User: How can a nanobody grip a site that mixes charged side chains, which favor water, with prolines and aromatic rings, which favor burial? The site lies mostly in loops of a bacterial glutamine amidotransferase domain-containing protein.

The target is: MNKHVLIFRHLECEGPGYLADYLDQAGIAHRLIRIDCGESAPEQLEPDVAGLVFMGGPMSVNDPLPWLNAELNLVRAAAKTGLPVLGHCLGGQIISKALGATIAPMGFREIGWHPVERCDNAAPSEWLGELPASFDAFHWHGEHFTLPTGAQHLLRSAACEHQAYALGNMLALQCHVEMTPALVHEWCRLYARELDAPTGSVQDAEAMTAGLDTKTAQLNRIADTLYGHWISRL

The starting nanobody is: QWQLVESGGGLVQAGGSLRLSCTASGFDSRIISMGWYRQTAGNEREWVAFILSGGYLIYADSVKGRFTISRDNAKNTVYLQMNSLKPEDTAVYYCAAPLLIVGEGLHWGQGTPVTVSS

Computed backbone of the complex, before any changes:
Amino acid sequence: MNKHVLIFRHLECEGPGYLADYLDQAGIAHRLIRIDCGESAPEQLEPDVAGLVFMGGPMSVNDPLPWLNAELNLVRAAAKTGLPVLGHCLGGQIISKALGATIAPMGFREIGWHPVERCDNAAPSEWLGELPASFDAFHWHGEHFTLPTGAQHLLRSAACEHQAYALGNMLALQCHVEMTPALVHEWCRLYARELDAPTGSVQDAEAMTAGLDTKTAQLNRIADTLYGHWISRL
Amino acid sequence: QWQLVESGGGLVQAGGSLRLSCTASGFDSRIISMGWYRQTAGNEREWVAFILSGGYLIYADSVKGRFTISRDNAKNTVYLQMNSLKPEDTAVYYCAAPLLIVGEGLHWGQGTPVTVSS
């Protein structure tokens, strides 16, 4: 049986980015489900699905979105069988809501390149491997999640205590490790209104795009560690 | 500021029709999708029909075949044509859009009441 990863996209500009490149190089088959174009999440997990990935978007899991319940049900089904699940930003919040965690507004936004710190010092997680104690990640969010029961807290930032956790074969990220230079430029253009009043937690487009090739290359090496451990569970 | 303004609600007899309109101020390519919800007293808002950002139309099972959603981009307006109305369609109808502003969730209009009498 040929197996593949399902990747759920919720907005055209928030596709898999570097993740697709990583999966291609690893020889992992994957299929994009374009929720933003009216494609539907399957009602149940088929035997040829090896894992689920949920991408980001500006939506809130606390709104009655037409497509949300189907995705929540898939995560719950995956949790029962141990199927690997990966989530970025909104996708991390989808995983968290499915597992009974709370998603709530922060009251401010975290946007741009900001450091995240490991919080697994007492019991180092294999998910983080040899990653440094602190590294820059890309951020674009205004809500946060609590940790589901039994989750290992992996990363935090100054603005957001819960930047990543693992639970079984599920990895939930609040930050974006999938960014490419093209995606950063595109998001700065499409989401420009969010950048009108920079703060300590909100960078402007000039700051976000400065040295971008170096920043995304460094981010891709972080992603290699996280994605490598995730695909080892497929 | 982004505003969504609904119109077209009212009293109609069962079997009749109404056309709701939702006009967006400041509507542009940043509005990723737009659709209709409805709410009865004491219940949560439920989605009715939606135009997704790719132009695809989706409908709740309770209204398929009776309601049609459409968009007129020149007028920044989304319509809900409601045919074969039933008393259970009585609700306050809201248009909503998920805007490209993280942490804001759905942006809601003020609502337009629809009453379907027998």
């Amino acid at each position: 049986m040929n197996k593949h990863v399902l990747i759920f996209r919720h907005l055209e500009c928030e596709g898999p980015g570097y993740l697709a490149d990583y999966l291609d190089q690893a020889g992992i088959a994957h299929r994009l489900i374009r929720i933003d174009c009216g494609e539907s999440a399957p009602e149940q997990l088929e035997p040829d699905v090896a894992g689920l990935v949920f991408m980001g978007g500006p939506m809130s899991v606390n709104d009655p979105l037409p497509w949300l319940n189907a995705e929540l049900n898939l995560v719950r089904a995956a949790a029962k069988t141990g199927l690997p699940v990966l989530g970025h930003c909104l996708g991390g919040q989808i995983i968290s809501k499915a597992l009974g965690a709370t998603i709530a507004p922060m009251g401010f936004r975290e946007i741009g390149w900001h450091p995240v710190e490991r919080c697994d010092n007492a019991a180092p997680s294999e998910w983080l491997g040899e990653l440094p104690a602190s590294f820059d990640a890309f951020h674009w969010h205004g809500e946060h999640f609590t940790l589901p029961t039994g989750a290992q807290h992996l990363l935090r930032s100054a603005a957001c205590e819960h930047q990543a956790y693992a639970l079984g074969n599920m990895l939930a990220l609040q930050c974006h490790v999938e960014m490419t230079p093209a995606l950063v430029h595109e998001w700065c253009r499409l989401y420009a209104r969010e950048l009108d009043a920079p703060t300590g937690s909100v960078q402007d487009a000039e700051a976000m795009t400065a040295g971008l090739d170096t920043k995304t290359a460094q981010l891709n090496r972080i992603a290699d560690t996280l994605y490598g451990h995730w695909i080892s569970r497929l | 500021q982004w505003q969504l303004v609904e119109s077209g609600g009212g009293l109609v007899q069962a079997g009749g029709s109404l056309r709701l309109s939702c006009t967006a101020s400041g509507f542009d390519s940043r509005i990723i999708s737009m659709g209709w919800y409805r709410q009865t007293a004491g219940n949560e808002r439920e989605w009715v029909a939606f135009i997704l950002s790719g132009g695809y139309l989706i409908y709740a099972d309770s209204v398929k075949g009776r309601f049609t959603i459409s968009r007129d981009n020149a007028k920044n307006t989304v319509y809900l044509q409601m045919n074969s109305l039933k008393p259970e369609d009585t609700a306050v109808y809201y248009c909503a859009a998920p805007l490209l502003i993280v942490g804001e969730g759905l942006h809601w209009g003020q609502g337009t009441p629809v009453t379907v009498s027998s």

Model: It has to cover the nonpolar surfaces while leaving polar groups with a partner or with access to water. Every structure here is computed, and each change in binding reflects how a prediction model rates that variant's interface, with nothing measured. Numbering is sequential along each chain and follows no antibody scheme.

At the start, the binder's CDR3 reaches target P58, W140, Y191 and E194, and its CDR2 lies along target D36 and C37. CDR1 meets target L11 and R193, while framework aromatics rest against target P64 and P66. Each trial is compared with the reference, meaning the best design so far.

User: What does L106K do in CDR3?

Model: It is predicted to weaken binding greatly. Binder L106 rests against target D63 and hydrogen-bonds to it through the backbone. Lysine might seem a natural partner for that aspartate, but the variant cannot be placed reliably on the target, so there are no new contacts to explain the loss. Leucine stays.

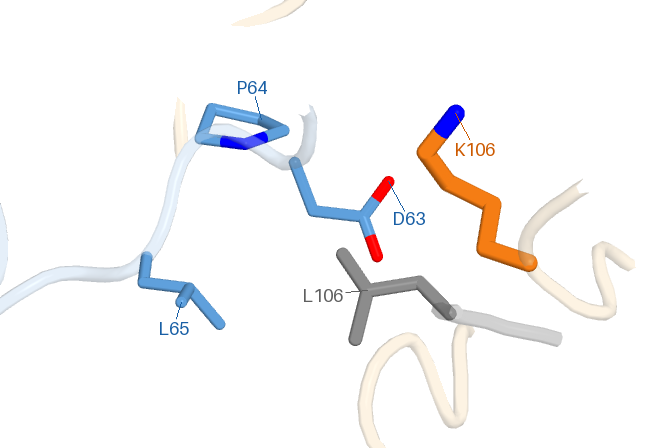
L106K is shown with the old side chain in gray, the new one in orange, and target D63, P64 and L65 in blue. In every panel, a dashed line is a polar contact in that particular model; the description keeps to bonds found in a majority of the models.

User: How about V102Y, in the same loop?

Model: The modelled interface improves. Binder V102 touches target P58, R109, W140 and H141, with a backbone hydrogen bond to E194. Tyrosine keeps most of this, extends over target G57, Y191 and E194, and hydrogen-bonds to target E14. The pocket seems to suit a ring that fills it and delivers a hydroxyl to the acid. V102Y enters the reference.

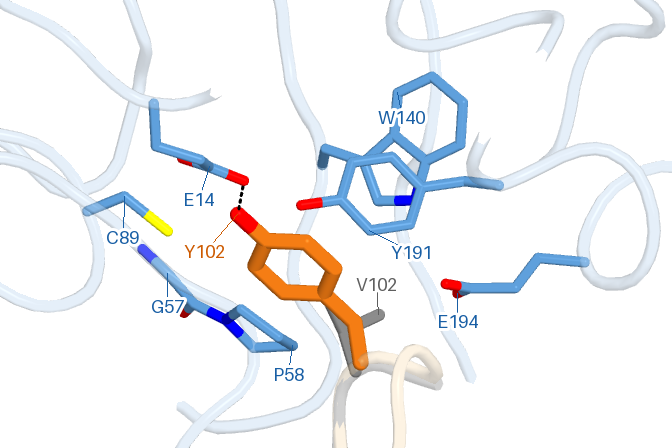
V102Y is shown among target E14, G57, P58, C89, W140, Y191 and E194.

User: What happens with Y102I?

Model: Binding is predicted to be severely impaired. Isoleucine still touches target P58, W140, Y191 and E194, but gives up G57, H141 and the hydrogen bond to E14. A new salt bridge from binder E104 to target R109 does not compensate. Nonpolar bulk apparently cannot substitute for tyrosine's reach and hydroxyl, and Y102 remains.

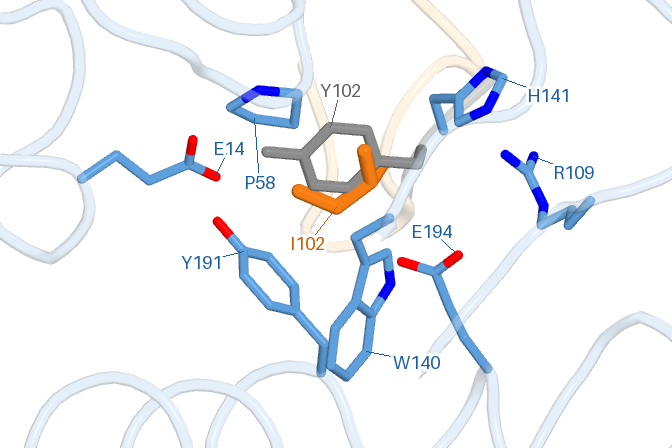
Y102I appears with target E14, P58, W140, H141 and Y191.

User: And tyrosine nearby, with L100Y?

Model: The modelled interface deteriorates sharply. Binder L100 lies against the target's helical L190 and Y191. Tyrosine instead meets target P58, M59 and L65 and hydrogen-bonds to D63, while binder Y102 loses its packing against target E194. Leaving the helix probably costs more than the new contacts return. The reference keeps leucine.

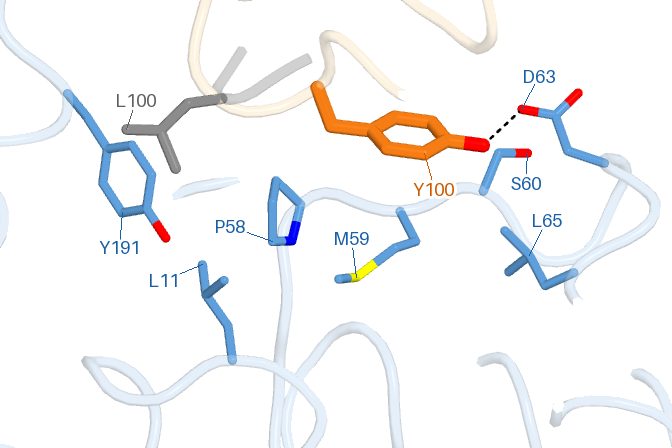
L100Y is drawn with target P58, M59, D63, L65 and Y191.

User: How does G103W fare in CDR3?

Model: It is computed to be highly unfavorable. Binder G103 only grazes target P58 and G142, and tryptophan, for all its size, only grazes P58. Binder I101 also loses contact with target E194. The loop may depend on glycine's small size or backbone freedom, though the contacts do not settle this. Glycine is retained.

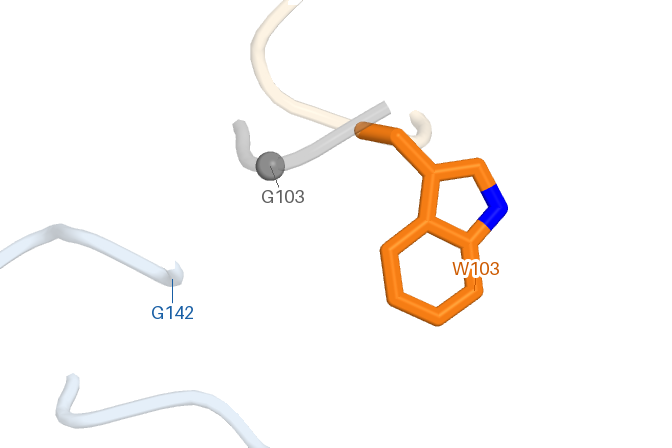
G103W is shown beside target G142.

User: What about L106R?

Model: A large weakening of binding is predicted. Binder L106 sits against target D63 and P64, whereas the arginine variant has no trustworthy placement. Taken with lysine, this suggests that a long, positive side chain is a poor substitute for leucine here, despite the neighboring acid. The reference stands.

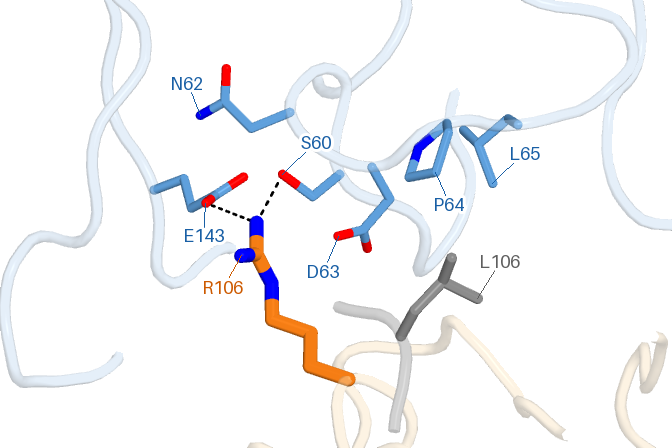
L106R appears with target S60, N62, D63, P64, L65 and E143.

User: What does the smaller side chain of L100V do?

Model: It is predicted to impair binding heavily. Where leucine settles against target L190 and Y191, valine only brushes Y191 and E194. Binder Y102 and E104 gain polar contacts with target R109, but these do not rescue it. Valine is probably too short to reach the helix properly, and L100 stays.

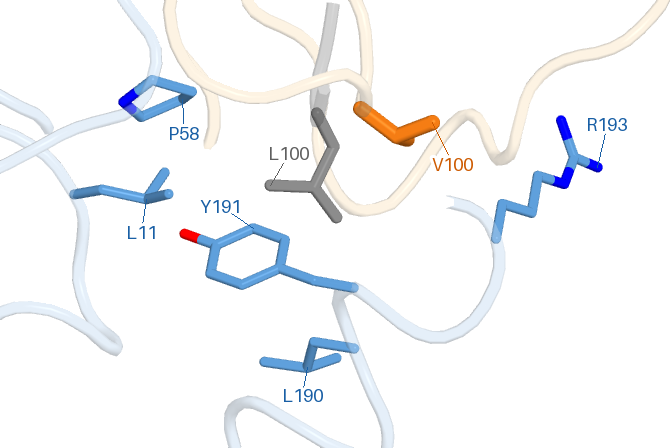
L100V is shown near target L11, P58, L190, Y191 and R193.

User: Over in CDR1, what comes of R30P?

Model: This replacement is predicted to strengthen binding. Binder R30 lies against target R193, bringing like charges together. Proline makes no lasting target contact, but binder D28 gains a backbone hydrogen bond to R193. Binder Y102 also adds contact with target C89 and a backbone hydrogen bond to target R109. Relief of repulsion is a plausible cause, perhaps helped by a stiffer loop. R30P joins V102Y in the reference.

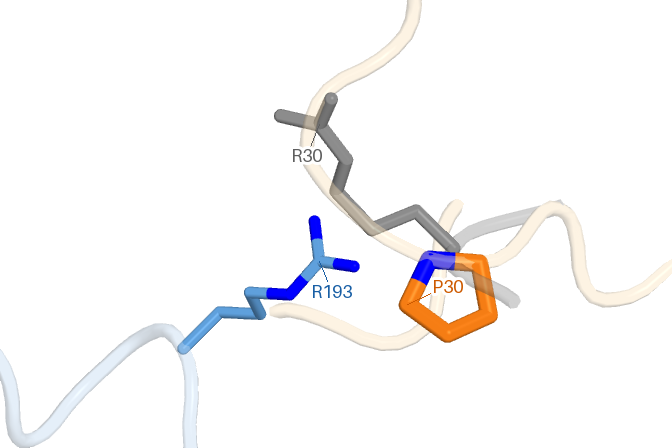
R30P is drawn with target R193.

User: And a proline in CDR2, with S53P?

Model: The modelled interface is essentially unchanged. Serine and proline both just skim target L11 and D36, so there seems little to gain or lose by this exchange. The reference keeps serine.

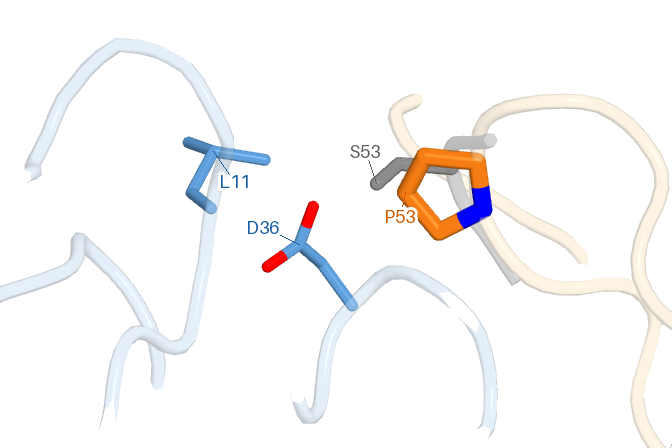
S53P appears beside target L11 and D36.

User: Next door, how does L52S turn out?

Model: It is computed to be strongly unfavorable. Binder L52 leans on target D36, while serine hydrogen-bonds to that residue's backbone and touches C37. Elsewhere, binder I58 shifts from target P66 to G38, binder Y102 loses target C89, and binder D28 trades its backbone bond to target R193 for a salt bridge. Leucine's bulk may help seat the whole nanobody in a way that a new hydrogen bond cannot. L52 is kept.

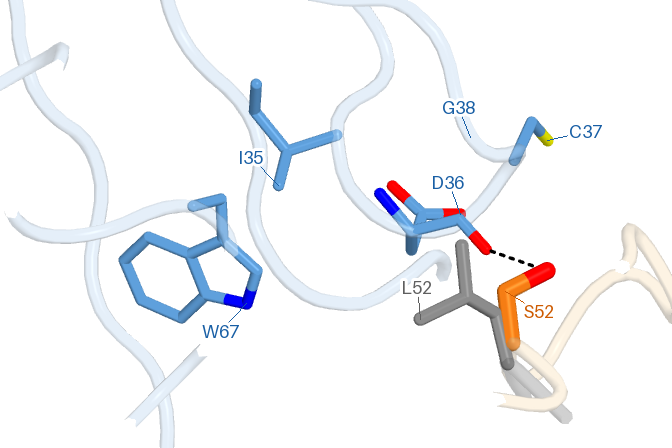
L52S is shown with target I35, D36, C37, G38 and W67.

User: What is the effect of D28W in CDR1?

Model: The modelled interface deteriorates. The backbone hydrogen bond from binder D28 to target R193 disappears, and tryptophan finds no steady partner. Binder F27 picks up R193, but binder I32 and L100 lose target L11 and L190, respectively. The large ring appears to unsettle its surroundings without adding a contact of its own. Aspartate stays.

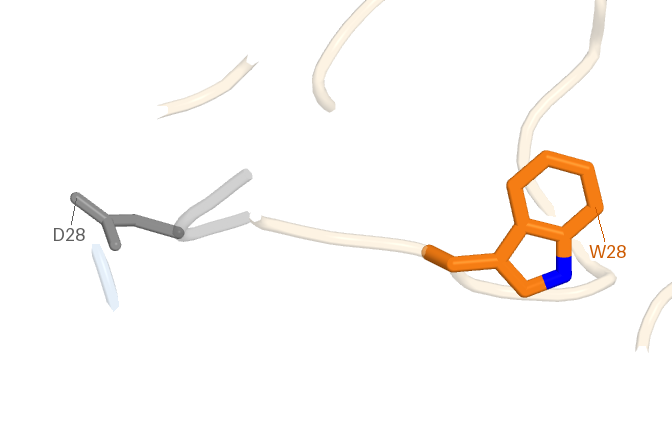
D28W is shown with the old binder laid onto the new pose and no target residue close enough to draw.

User: Back in CDR3, what about I101R?

Model: Predicted binding stays about the same. Binder I101 touches target R109 and E194. Arginine keeps the E194 contact but brings its positive charge near R109, while binder I32 and L106 gain contacts with target P58 and L65, respectively. These effects may roughly cancel. The replacement is not carried forward.

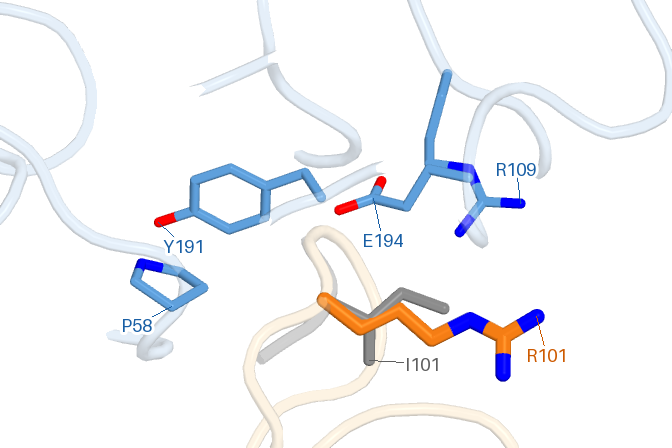
I101R appears among target P58, R109, Y191 and E194.

User: How does L100F compare with the reference?

Model: Phenylalanine is predicted to weaken binding. It contacts target L11 and P58 in place of L190 and Y191. Binder I32 loses target L11, and binder D28 loses its bond to target R193. With tyrosine and valine, this suggests that leucine's shape matters: the rings go elsewhere, and the shorter chain falls short of the helix. L100 remains.

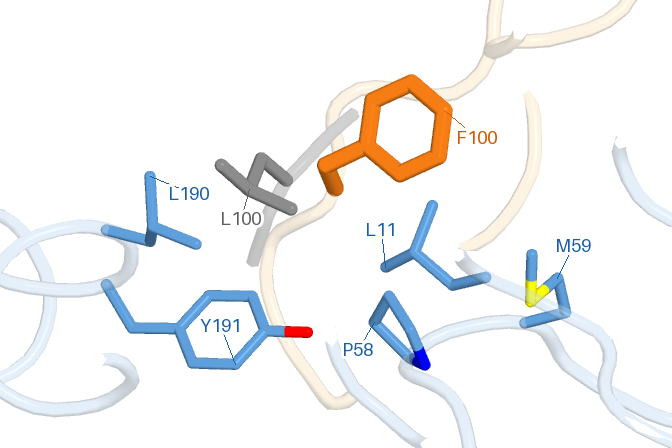
L100F is drawn with target L11, P58, M59, L190 and Y191.

User: What does G54Y do in CDR2?

Model: The change is computed to be unfavorable. In the reference, binder G54 makes only light contact with target D36. Tyrosine hydrogen-bonds to target E12 and lies against E12 and C37, so the contacts alone do not explain the result. Glycine may allow a turn that tyrosine strains, and it is retained.

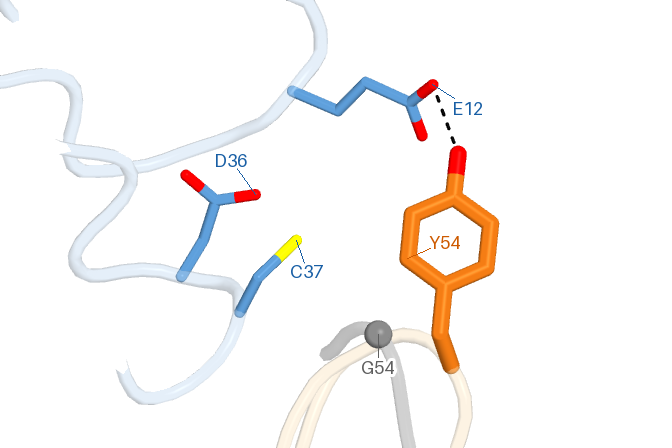
G54Y is shown with target E12, D36 and C37.

User: And an acid in CDR3, with Y102D?

Model: It is predicted to impair binding. Aspartate keeps the backbone hydrogen bonds to target R109 and E194, still touches W140, and bonds to the backbone of G142. However, most of the ring's packing is gone, and a negative charge now sits near target E14, where tyrosine offers a hydrogen bond. As with isoleucine, an underfilled pocket is a likely cause, here with repulsion added. Tyrosine stays.

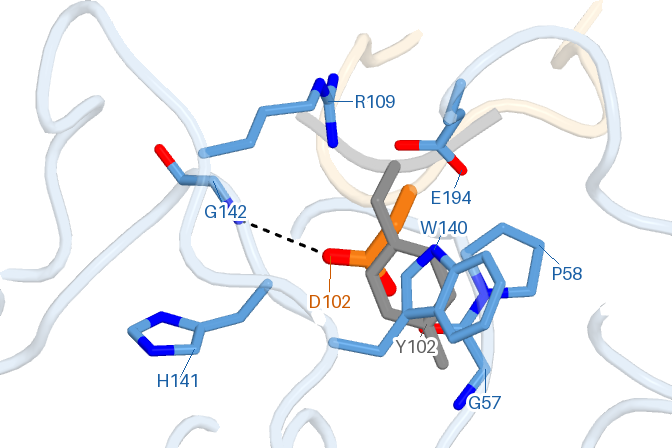
Y102D appears with target G57, P58, R109, W140, H141, G142 and E194.

User: What happens with P98L, near the base of CDR3?

Model: The modelled interface improves. Binder P98 has no persistent contact with the target, whereas leucine reaches target M59. Pairing these nonpolar side chains probably buries more hydrophobic surface, though removing proline could also ease the backbone. P98L enters the reference.

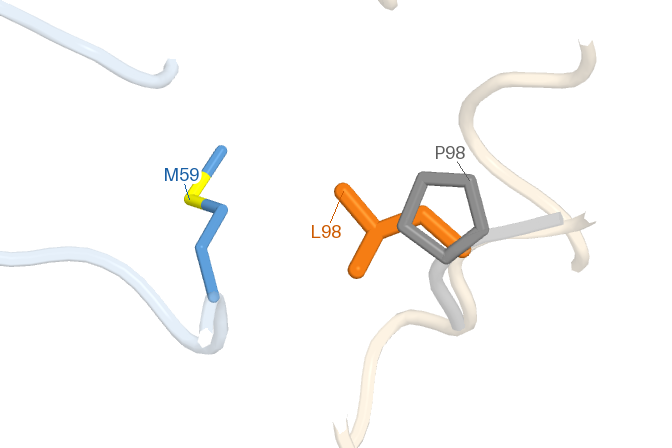
P98L is shown beside target M59.

User: Which design ranks highest overall?

Model: The one carrying R30P + P98L + V102Y, a combination predicted to strengthen binding greatly over the start. Its interface is modelled with confidence.

Its sequence is: QWQLVESGGGLVQAGGSLRLSCTASGFDSPIISMGWYRQTAGNEREWVAFILSGGYLIYADSVKGRFTISRDNAKNTVYLQMNSLKPEDTAVYYCAALLLIYGEGLHWGQGTPVTVSS

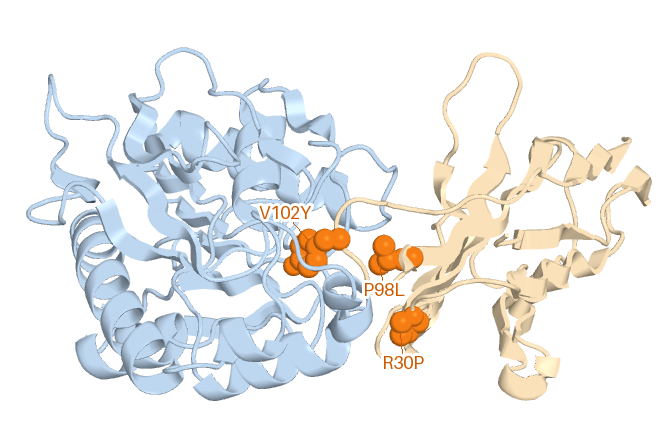
The whole final complex is shown with the target in pale blue, the binder in pale orange, and the side chains that differ from the start as orange spheres.

User: So what does this target want from a binder?

Model: The predictions favor an interface centered on CDR3. At binder position 102 they favor tyrosine, whose ring fills the pocket around target P58, W140 and Y191 and whose hydroxyl reaches E14. Around it they favor leucines: binder L98 against target M59, L100 against target L190 and Y191, and L106 against target D63 and L65. Binder L52 supports CDR2 at target D36. The binder's Y37, W47, F50 and W108 cover target P64 and P66, although no trial tests them.

The predictions also favor keeping glycine at binder positions 54 and 103 and aspartate at 28, with proline preferred to arginine at 30, near target R193. Binder positions 53 and 101 tolerate the replacements tried. The changes to avoid in the binder are a positive side chain at 106, a ring or a shorter chain at 100, a small polar residue at 52, and an acid or an aliphatic side chain at 102. An added hydrogen bond or salt bridge is not expected to make up for lost fit at these positions.